The target is serine--tRNA ligase from Amniota, possibly only part of the protein: DIIRQKRLSHVSGHRSYYLRGAGALLQHGLVNFTLNKLVRRGFTPMTVPDLLRGAVFEGCGMTPNATPSQIYNIDPSRFEDLNLAGTAEVGLAGYFMDHTVAVRDLPVRMVCSSTCYRAETDTGKEPRGLYRVHHFTKVEMFGVTGPGLEQSSQLLEDFLSLQVEILTELGLHFRVLDMPTQELGLPAYRKFDIEAWMPGRGRFGEVSSASNCTDFQSRRLHIMFRTEAGELRFAHTVRAARPGPPQSFPSVLQGPGYPRGS

The starting design is an 81-residue minibinder: MIEEKVKELVKYLNDNGLEYKYYKKKFLFEFGKDAGKEKIIYIVYNPDGKYKIWVYFHSLEDTKNFLKVDVEIVKEEKKLQ

The site combines a target strand, Phe174 to Asp178, with helical surfaces around Phe33 to Arg41 and Val164 to Glu169. The binder's third strand pairs with the target strand through backbone hydrogen bonds from Lys52, Trp54 and Tyr56, while its Phe27, Phe29 and Phe31 lie against the helices. Nothing here is measured in a lab: every structure and every effect is computed.

## Candidate 1

Is Glu4Asp/Phe27Tyr/Val55Glu an improvement on the starting design?

Prediction: No, roughly equal. Binder Glu55 adds a hydrogen bond to the target's His173 and keeps the contact valine made with Arg175. Binder Tyr27 trades the target's Glu169 for Val164, and position 4 stays clear of the interface. A few contacts vanish elsewhere, so gains and losses may cancel. The starting design stays.

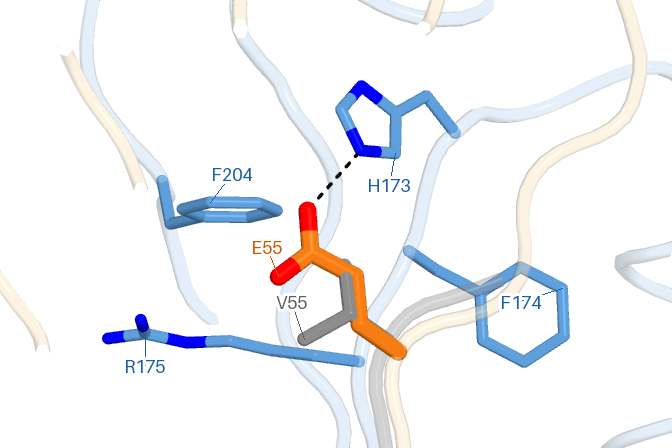
Val55Glu beside target His173, Arg175 and Phe204, with the old side chain gray, the new one orange and target residues blue. Here and below, any dashes link polar atoms that lie close in one sampled model; the text follows the consensus of the predictions, so the two can differ.

## Candidate 2

Does Phe29Ser/Glu30Leu/Glu72Ile push affinity up or down?

Prediction: Down, sharply, with no reliable placement of the binder. Previously, binder Phe29 rested on the target's Thr168 and Glu169, binder Glu30 formed a salt bridge with Arg40, and binder Glu72 only grazed the surface. Removing both a ring and a charge pair plausibly hurts, but no single replacement can be blamed.

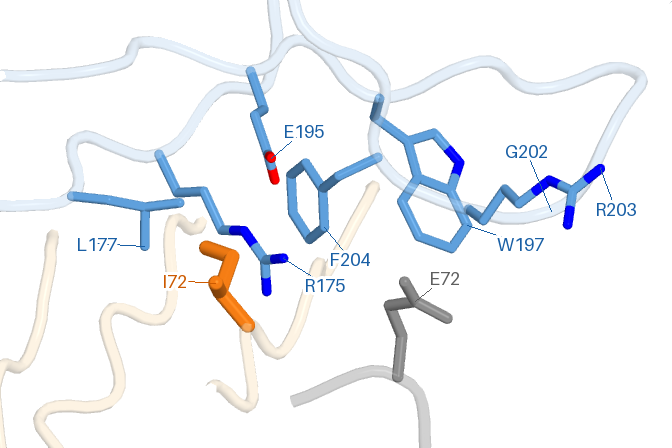
Glu72Ile near target Arg175, Trp197 and Phe204, with the variant laid onto the earlier pose.

## Candidate 3

Is Lys33Asp harmful or helpful to the complex?

Prediction: Very harmful, leaving no trustworthy pose. Binder Lys33 lay against the target's Pro256. Aspartate is shorter and oppositely charged, so it may suit that nonpolar ring poorly, though one lost contact hardly explains so large a fall.

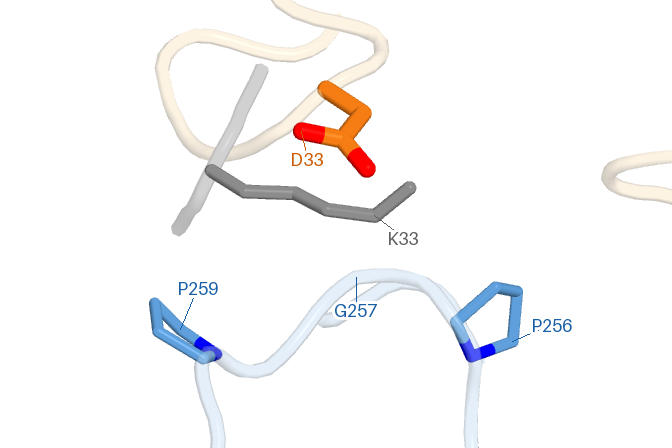
Lys33Asp near target Pro256, Gly257 and Pro259, with the variant laid onto the earlier pose.

## Candidate 4

Does Gly32Asn undermine what the best design so far does well?

Prediction: Yes, severely, and the binder's position becomes uncertain. Binder Gly32 only brushed the target's Gly257 and Pro259, so contacts say little. Glycine permits unusual backbone angles, and this loop may need that freedom.

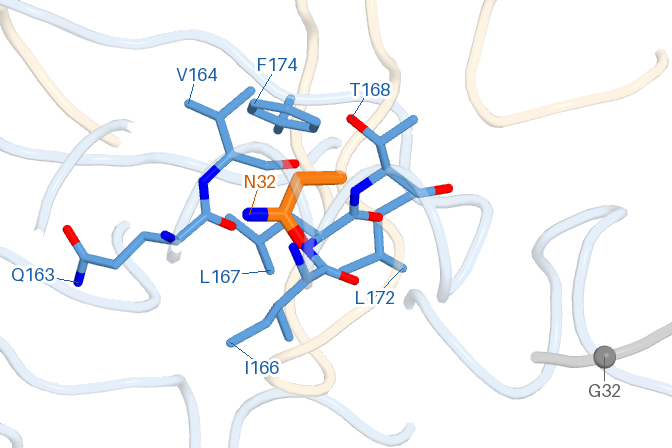
Gly32Asn with target Val164, Thr168 and Phe174, with the variant laid onto the earlier pose.

## Candidate 5

Should we expect Leu28Pro/Asp48Glu/Val55Glu to keep, gain or lose binding?

Prediction: Likely to gain binding. Binder Glu55 again hydrogen-bonds to the target's His173 while lying against Arg175. Binder position 28 touches the target only lightly before and after, and position 48 makes no lasting contact. The pose shifts, and binder Glu30 gains salt bridges to the target's Lys37 and Arg41.

Proline may shape the backbone favorably, but the credit belongs to the group. All three replacements are carried forward.

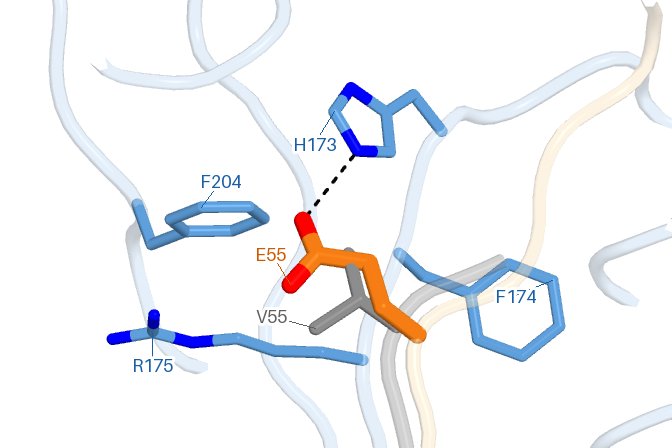
Val55Glu beside target His173, Phe174, Arg175 and Phe204.

## Candidate 6

Is Tyr51Leu/Asp62Glu/Val69Pro affinity-enhancing or affinity-reducing?

Prediction: Strongly reducing. Binder Tyr51 covered the target's Leu177, Met179, Pro180 and Glu183, hydrogen-bonding to the last. Leucine, smaller and without a hydroxyl, reaches only Leu177. The pose moves, and binder Lys50 loses its salt bridge to Glu183. Binder positions 62 and 69 had only glancing contacts, but proline could disturb their helix, so the cause may be shared.

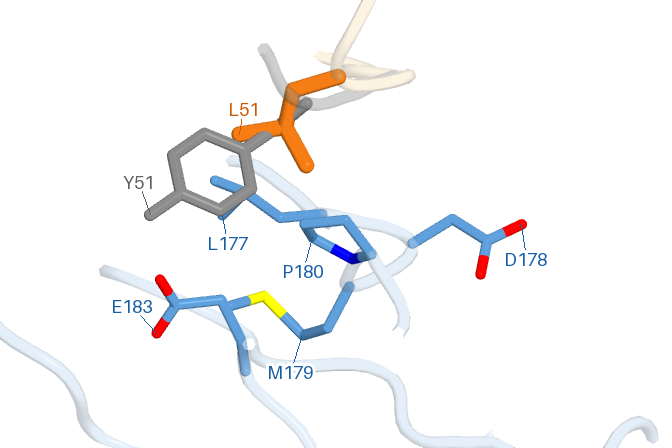
Tyr51Leu beside target Leu177, Met179, Pro180 and Glu183.

## Candidate 7

Does Phe27Met/Phe29Tyr/Phe31Ile improve on the best design so far?

Prediction: No, a long step backward. Binder Met27 and Ile31 keep the partners of the rings they replace, while Tyr29 loses the target's Thr168. Farther off, binder Lys50 loses its salt bridge, and Tyr51 leaves the target's Leu177 and Met179. Changing all three phenylalanines may alter how the whole binder sits.

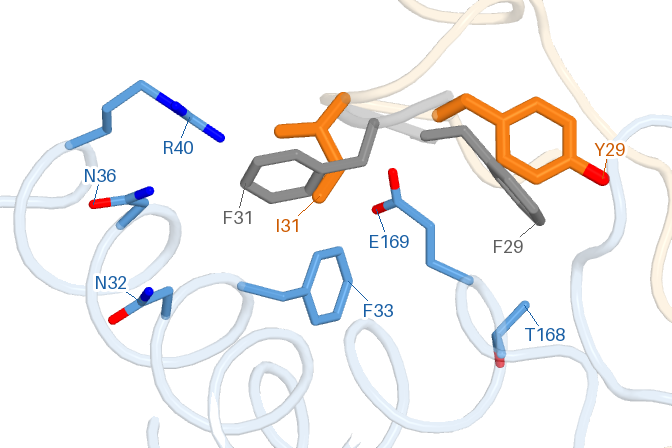
Phe31Ile and Phe29Tyr near target Phe33, Thr168 and Glu169.

## Candidate 8

Which way does Lys50Asp move affinity?

Prediction: Far down. Binder Lys50 formed a salt bridge with the target's Glu183, and aspartate makes no lasting contact. The pose shifts, and binder Glu30 loses its bridges to the target's Lys37 and Arg41. In this design, the lysine's charge pair seems to help hold the binder in place.

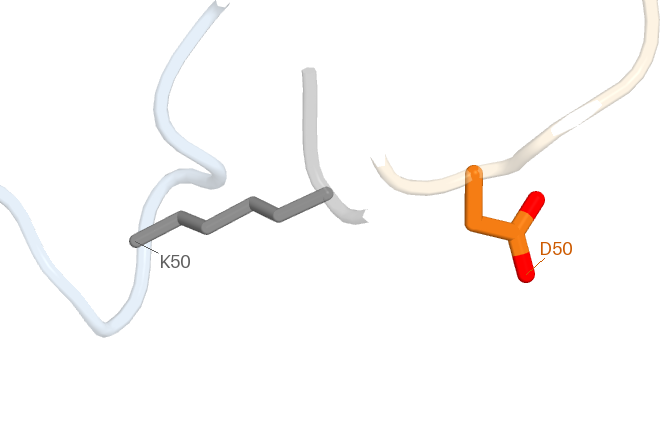
Lys50Asp, with the old binder laid onto the new pose and no target residue close enough to draw.

## Candidate 9

Does Asn46Tyr help or harm the complex?

Prediction: It helps. Binder Asn46 had no steady partner, whereas the longer tyrosine hydrogen-bonds to the target's Arg175. Binder Glu48 now forms a salt bridge with the same arginine, and binder Lys50 settles against the target's Pro180. The gain probably comes from surrounding Arg175 with suitable polar groups. Tyr46 is carried forward.

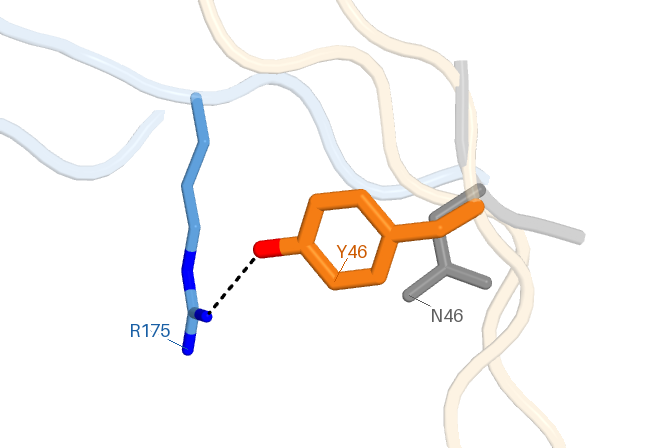
Asn46Tyr beside target Arg175.

## Candidate 10

Does Trp54Met undercut the best design so far?

Prediction: Yes, it does. Binder Met54 keeps the backbone hydrogen bond to the target's Val176 but loses tryptophan's side-chain packing on Val176 and Asp178. New contacts elsewhere do not compensate. The broad indole ring apparently supplies something that strand pairing alone cannot.

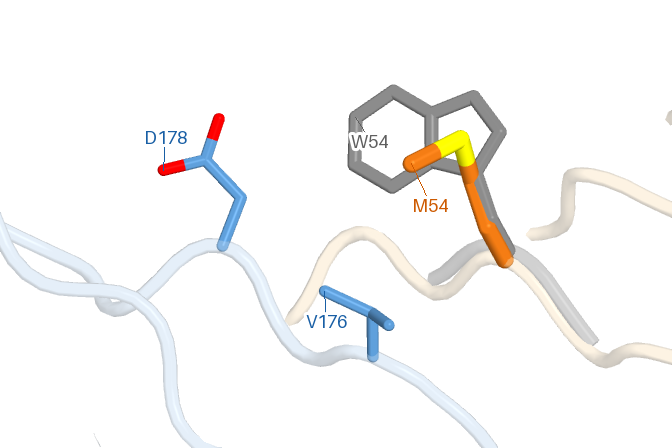
Trp54Met beside target Val176 and Asp178.

## Candidate 11

Will Glu30Leu keep, gain or lose binding?

Prediction: Likely to lose binding. Leucine packs against the target's Phe33 and Glu169 but gives up the salt bridges to Lys37 and Arg41 and a backbone hydrogen bond to Glu169. Binder Phe31 also loses the target's Asn36, Lys37 and Arg40. An acid seems to suit this basic patch, even with the target's Glu165 nearby.

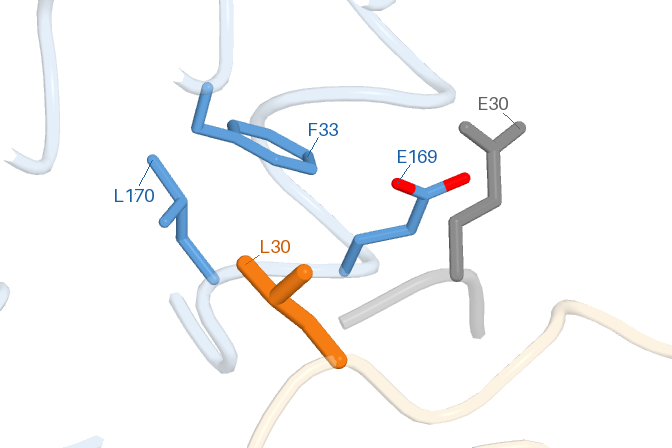
Glu30Leu near target Phe33, Glu169 and Leu170, with the old binder laid onto the new pose.

## Candidate 12

Does Phe29Tyr enhance or reduce affinity?

Prediction: Neither. The binder's ring still rests on the target's Thr168 and Glu169, and tyrosine adds a hydrogen bond to the Thr168 backbone. That bond may only repay the cost of taking a hydroxyl out of water. Tyrosine is tolerated alone here, unlike the triple change in candidate 7, but Phe29 stays.

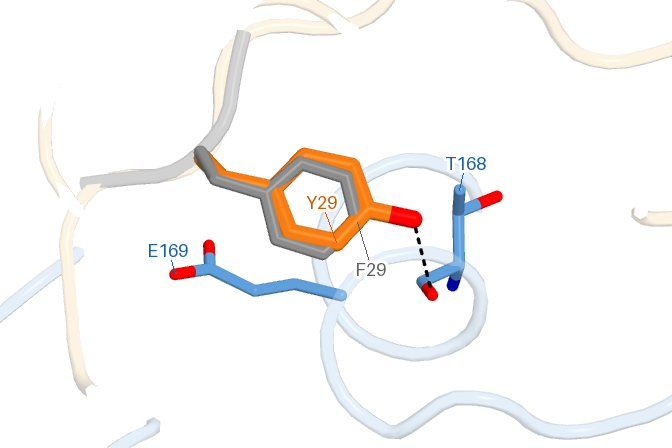
Phe29Tyr beside target Thr168 and Glu169.

## Candidate 13

With Tyr46 in the binder, is Lys50Asp an improvement on the best design so far?

Prediction: No, roughly equal. Both side chains touch the target's Pro180, and aspartate adds a hydrogen bond to Gln182. Why the difference from candidate 8? Binder Lys50 no longer has a salt bridge to lose, which probably makes it easier to replace. The lysine stays.

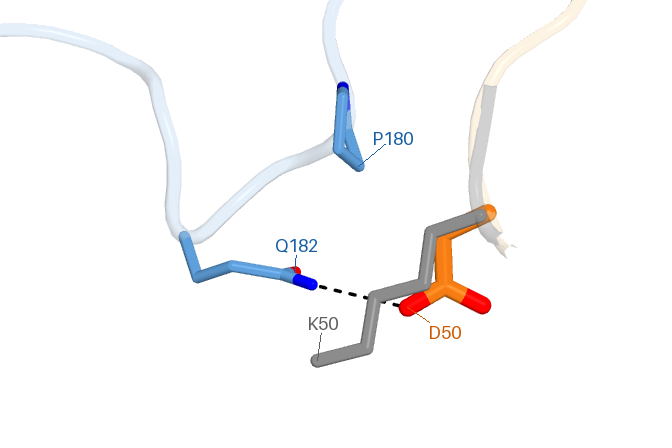
Lys50Asp beside target Pro180 and Gln182.

## Candidate 14

Does Glu48Phe/Trp54Phe/Asn65Lys send affinity up or down?

Prediction: Down. Binder Phe48 cannot make glutamate's salt bridge to the target's Arg175. Binder Phe54 keeps the backbone bond but, like methionine, loses the packing on the target's Val176 and Asp178. Binder position 65 has no steady contact either way. Either loss, or both, could explain the decline.

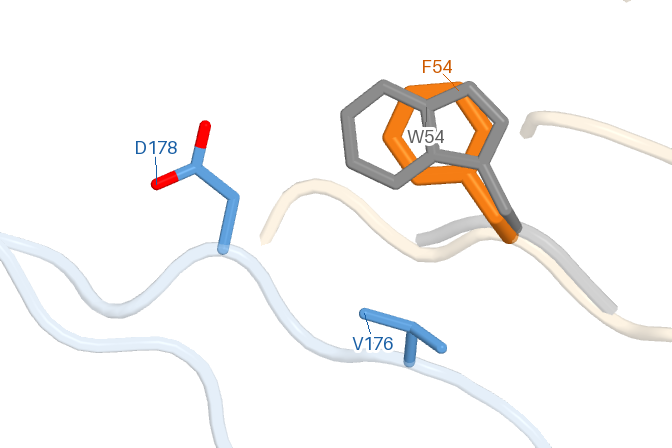
Trp54Phe beside target Val176 and Asp178.

## Candidate 15

Is Asp62Phe good or bad for the complex?

Prediction: Very bad. Binder Asp62 had no steady contact, and phenylalanine finds one on the target's Val252. However, the pose shifts, and binder Phe27, Phe29 and Phe31 lose the target's Val164, Thr168 and Asn36, respectively. The new ring may be accommodated at the expense of the established interface.

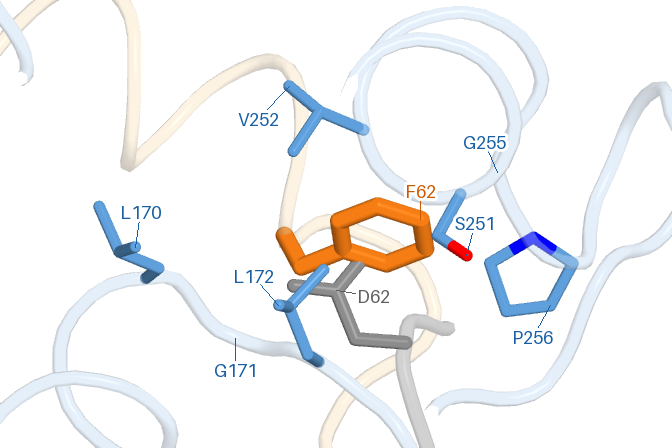
Asp62Phe near target Leu172, Val252 and Pro256, with the old binder laid onto the new pose.

## Candidate 16

Does Leu13Glu/Phe31Tyr/Lys50Asp undermine the best design so far?

Prediction: Yes, it sets it back. Binder Tyr31 keeps the target's Phe33 and the backbone bond to Glu169 but loses Asn36, Lys37 and Arg40. Binder Asp50 behaves as in candidate 13, where it was neutral, so suspicion falls on the other two. Binder position 13 is away from the target, but replacing leucine with a charge could unsettle the fold.

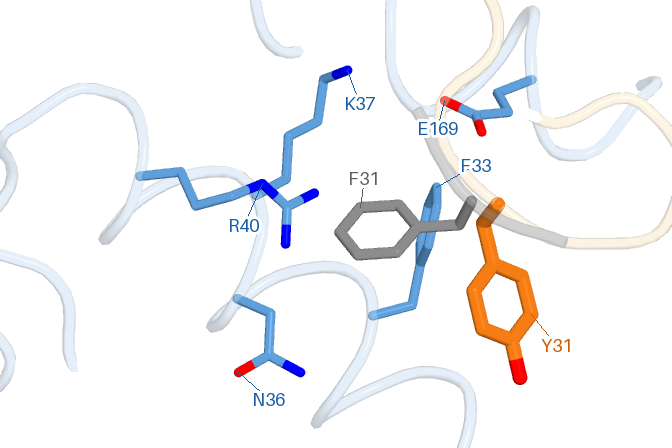
Phe31Tyr near target Phe33, Asn36, Lys37, Arg40 and Glu169.

## Candidate 17

Is Val69Thr expected to keep, gain or lose binding?

Prediction: Likely to keep it. The two side chains have similar shapes, and neither holds a steady contact with the target, so the added hydroxyl seems to matter little. Val69 stays.

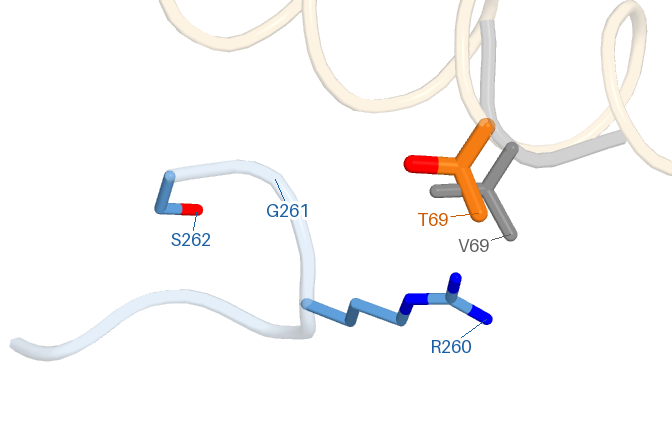
Val69Thr near target Arg260, Gly261 and Ser262.

## What the target wants

The best design overall is candidate 9, carrying Leu28Pro/Asn46Tyr/Asp48Glu/Val55Glu. It is predicted to bind far better than the start, with a confidently modelled interface.

Its sequence is: MIEEKVKELVKYLNDNGLEYKYYKKKFPFEFGKDAGKEKIIYIVYYPEGKYKIWEYFHSLEDTKNFLKVDVEIVKEEKKLQ

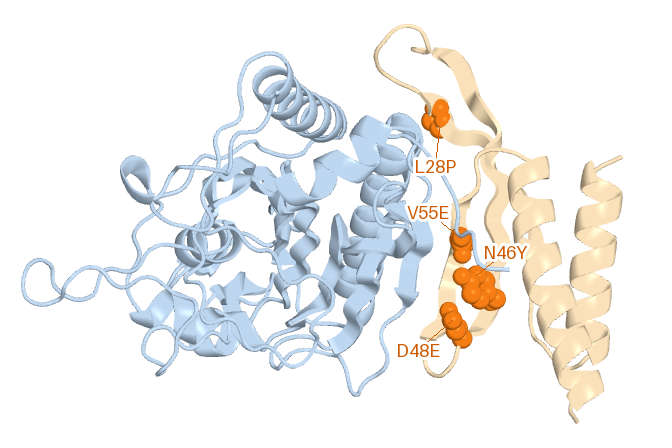
The final complex, with the target pale blue, the binder pale orange and the side chains that differ from the start as orange spheres.

The predictions favor a binder strand that pairs with the target's Phe174 to Asp178 and carries large aromatic side chains. Binder Trp54 covers the target's Val176 and Asp178, where neither methionine nor phenylalanine keeps the packing. Binder Tyr51 spans the target's Leu177 to Glu183, and Tyr56, never varied, lies on Val164, Phe174 and Val176. Around the target's Arg175 and His173, the models favor hydrogen-bond acceptors and acids: binder Tyr46, Glu48 and Glu55, of which only Tyr46 was introduced alone.

Against the helices, the predictions favor keeping the binder's rings at 27, 29 and 31, with tyrosine tolerated at 29, and an acid at 30 facing the target's Lys37 and Arg41. They argue against bulk at binder position 62 and, judging from the starting design, against Gly32Asn and Lys33Asp. Binder position 69 accepts threonine, while position 50 appears to accept an acid only when it has no salt bridge with the target's Glu183 to give up.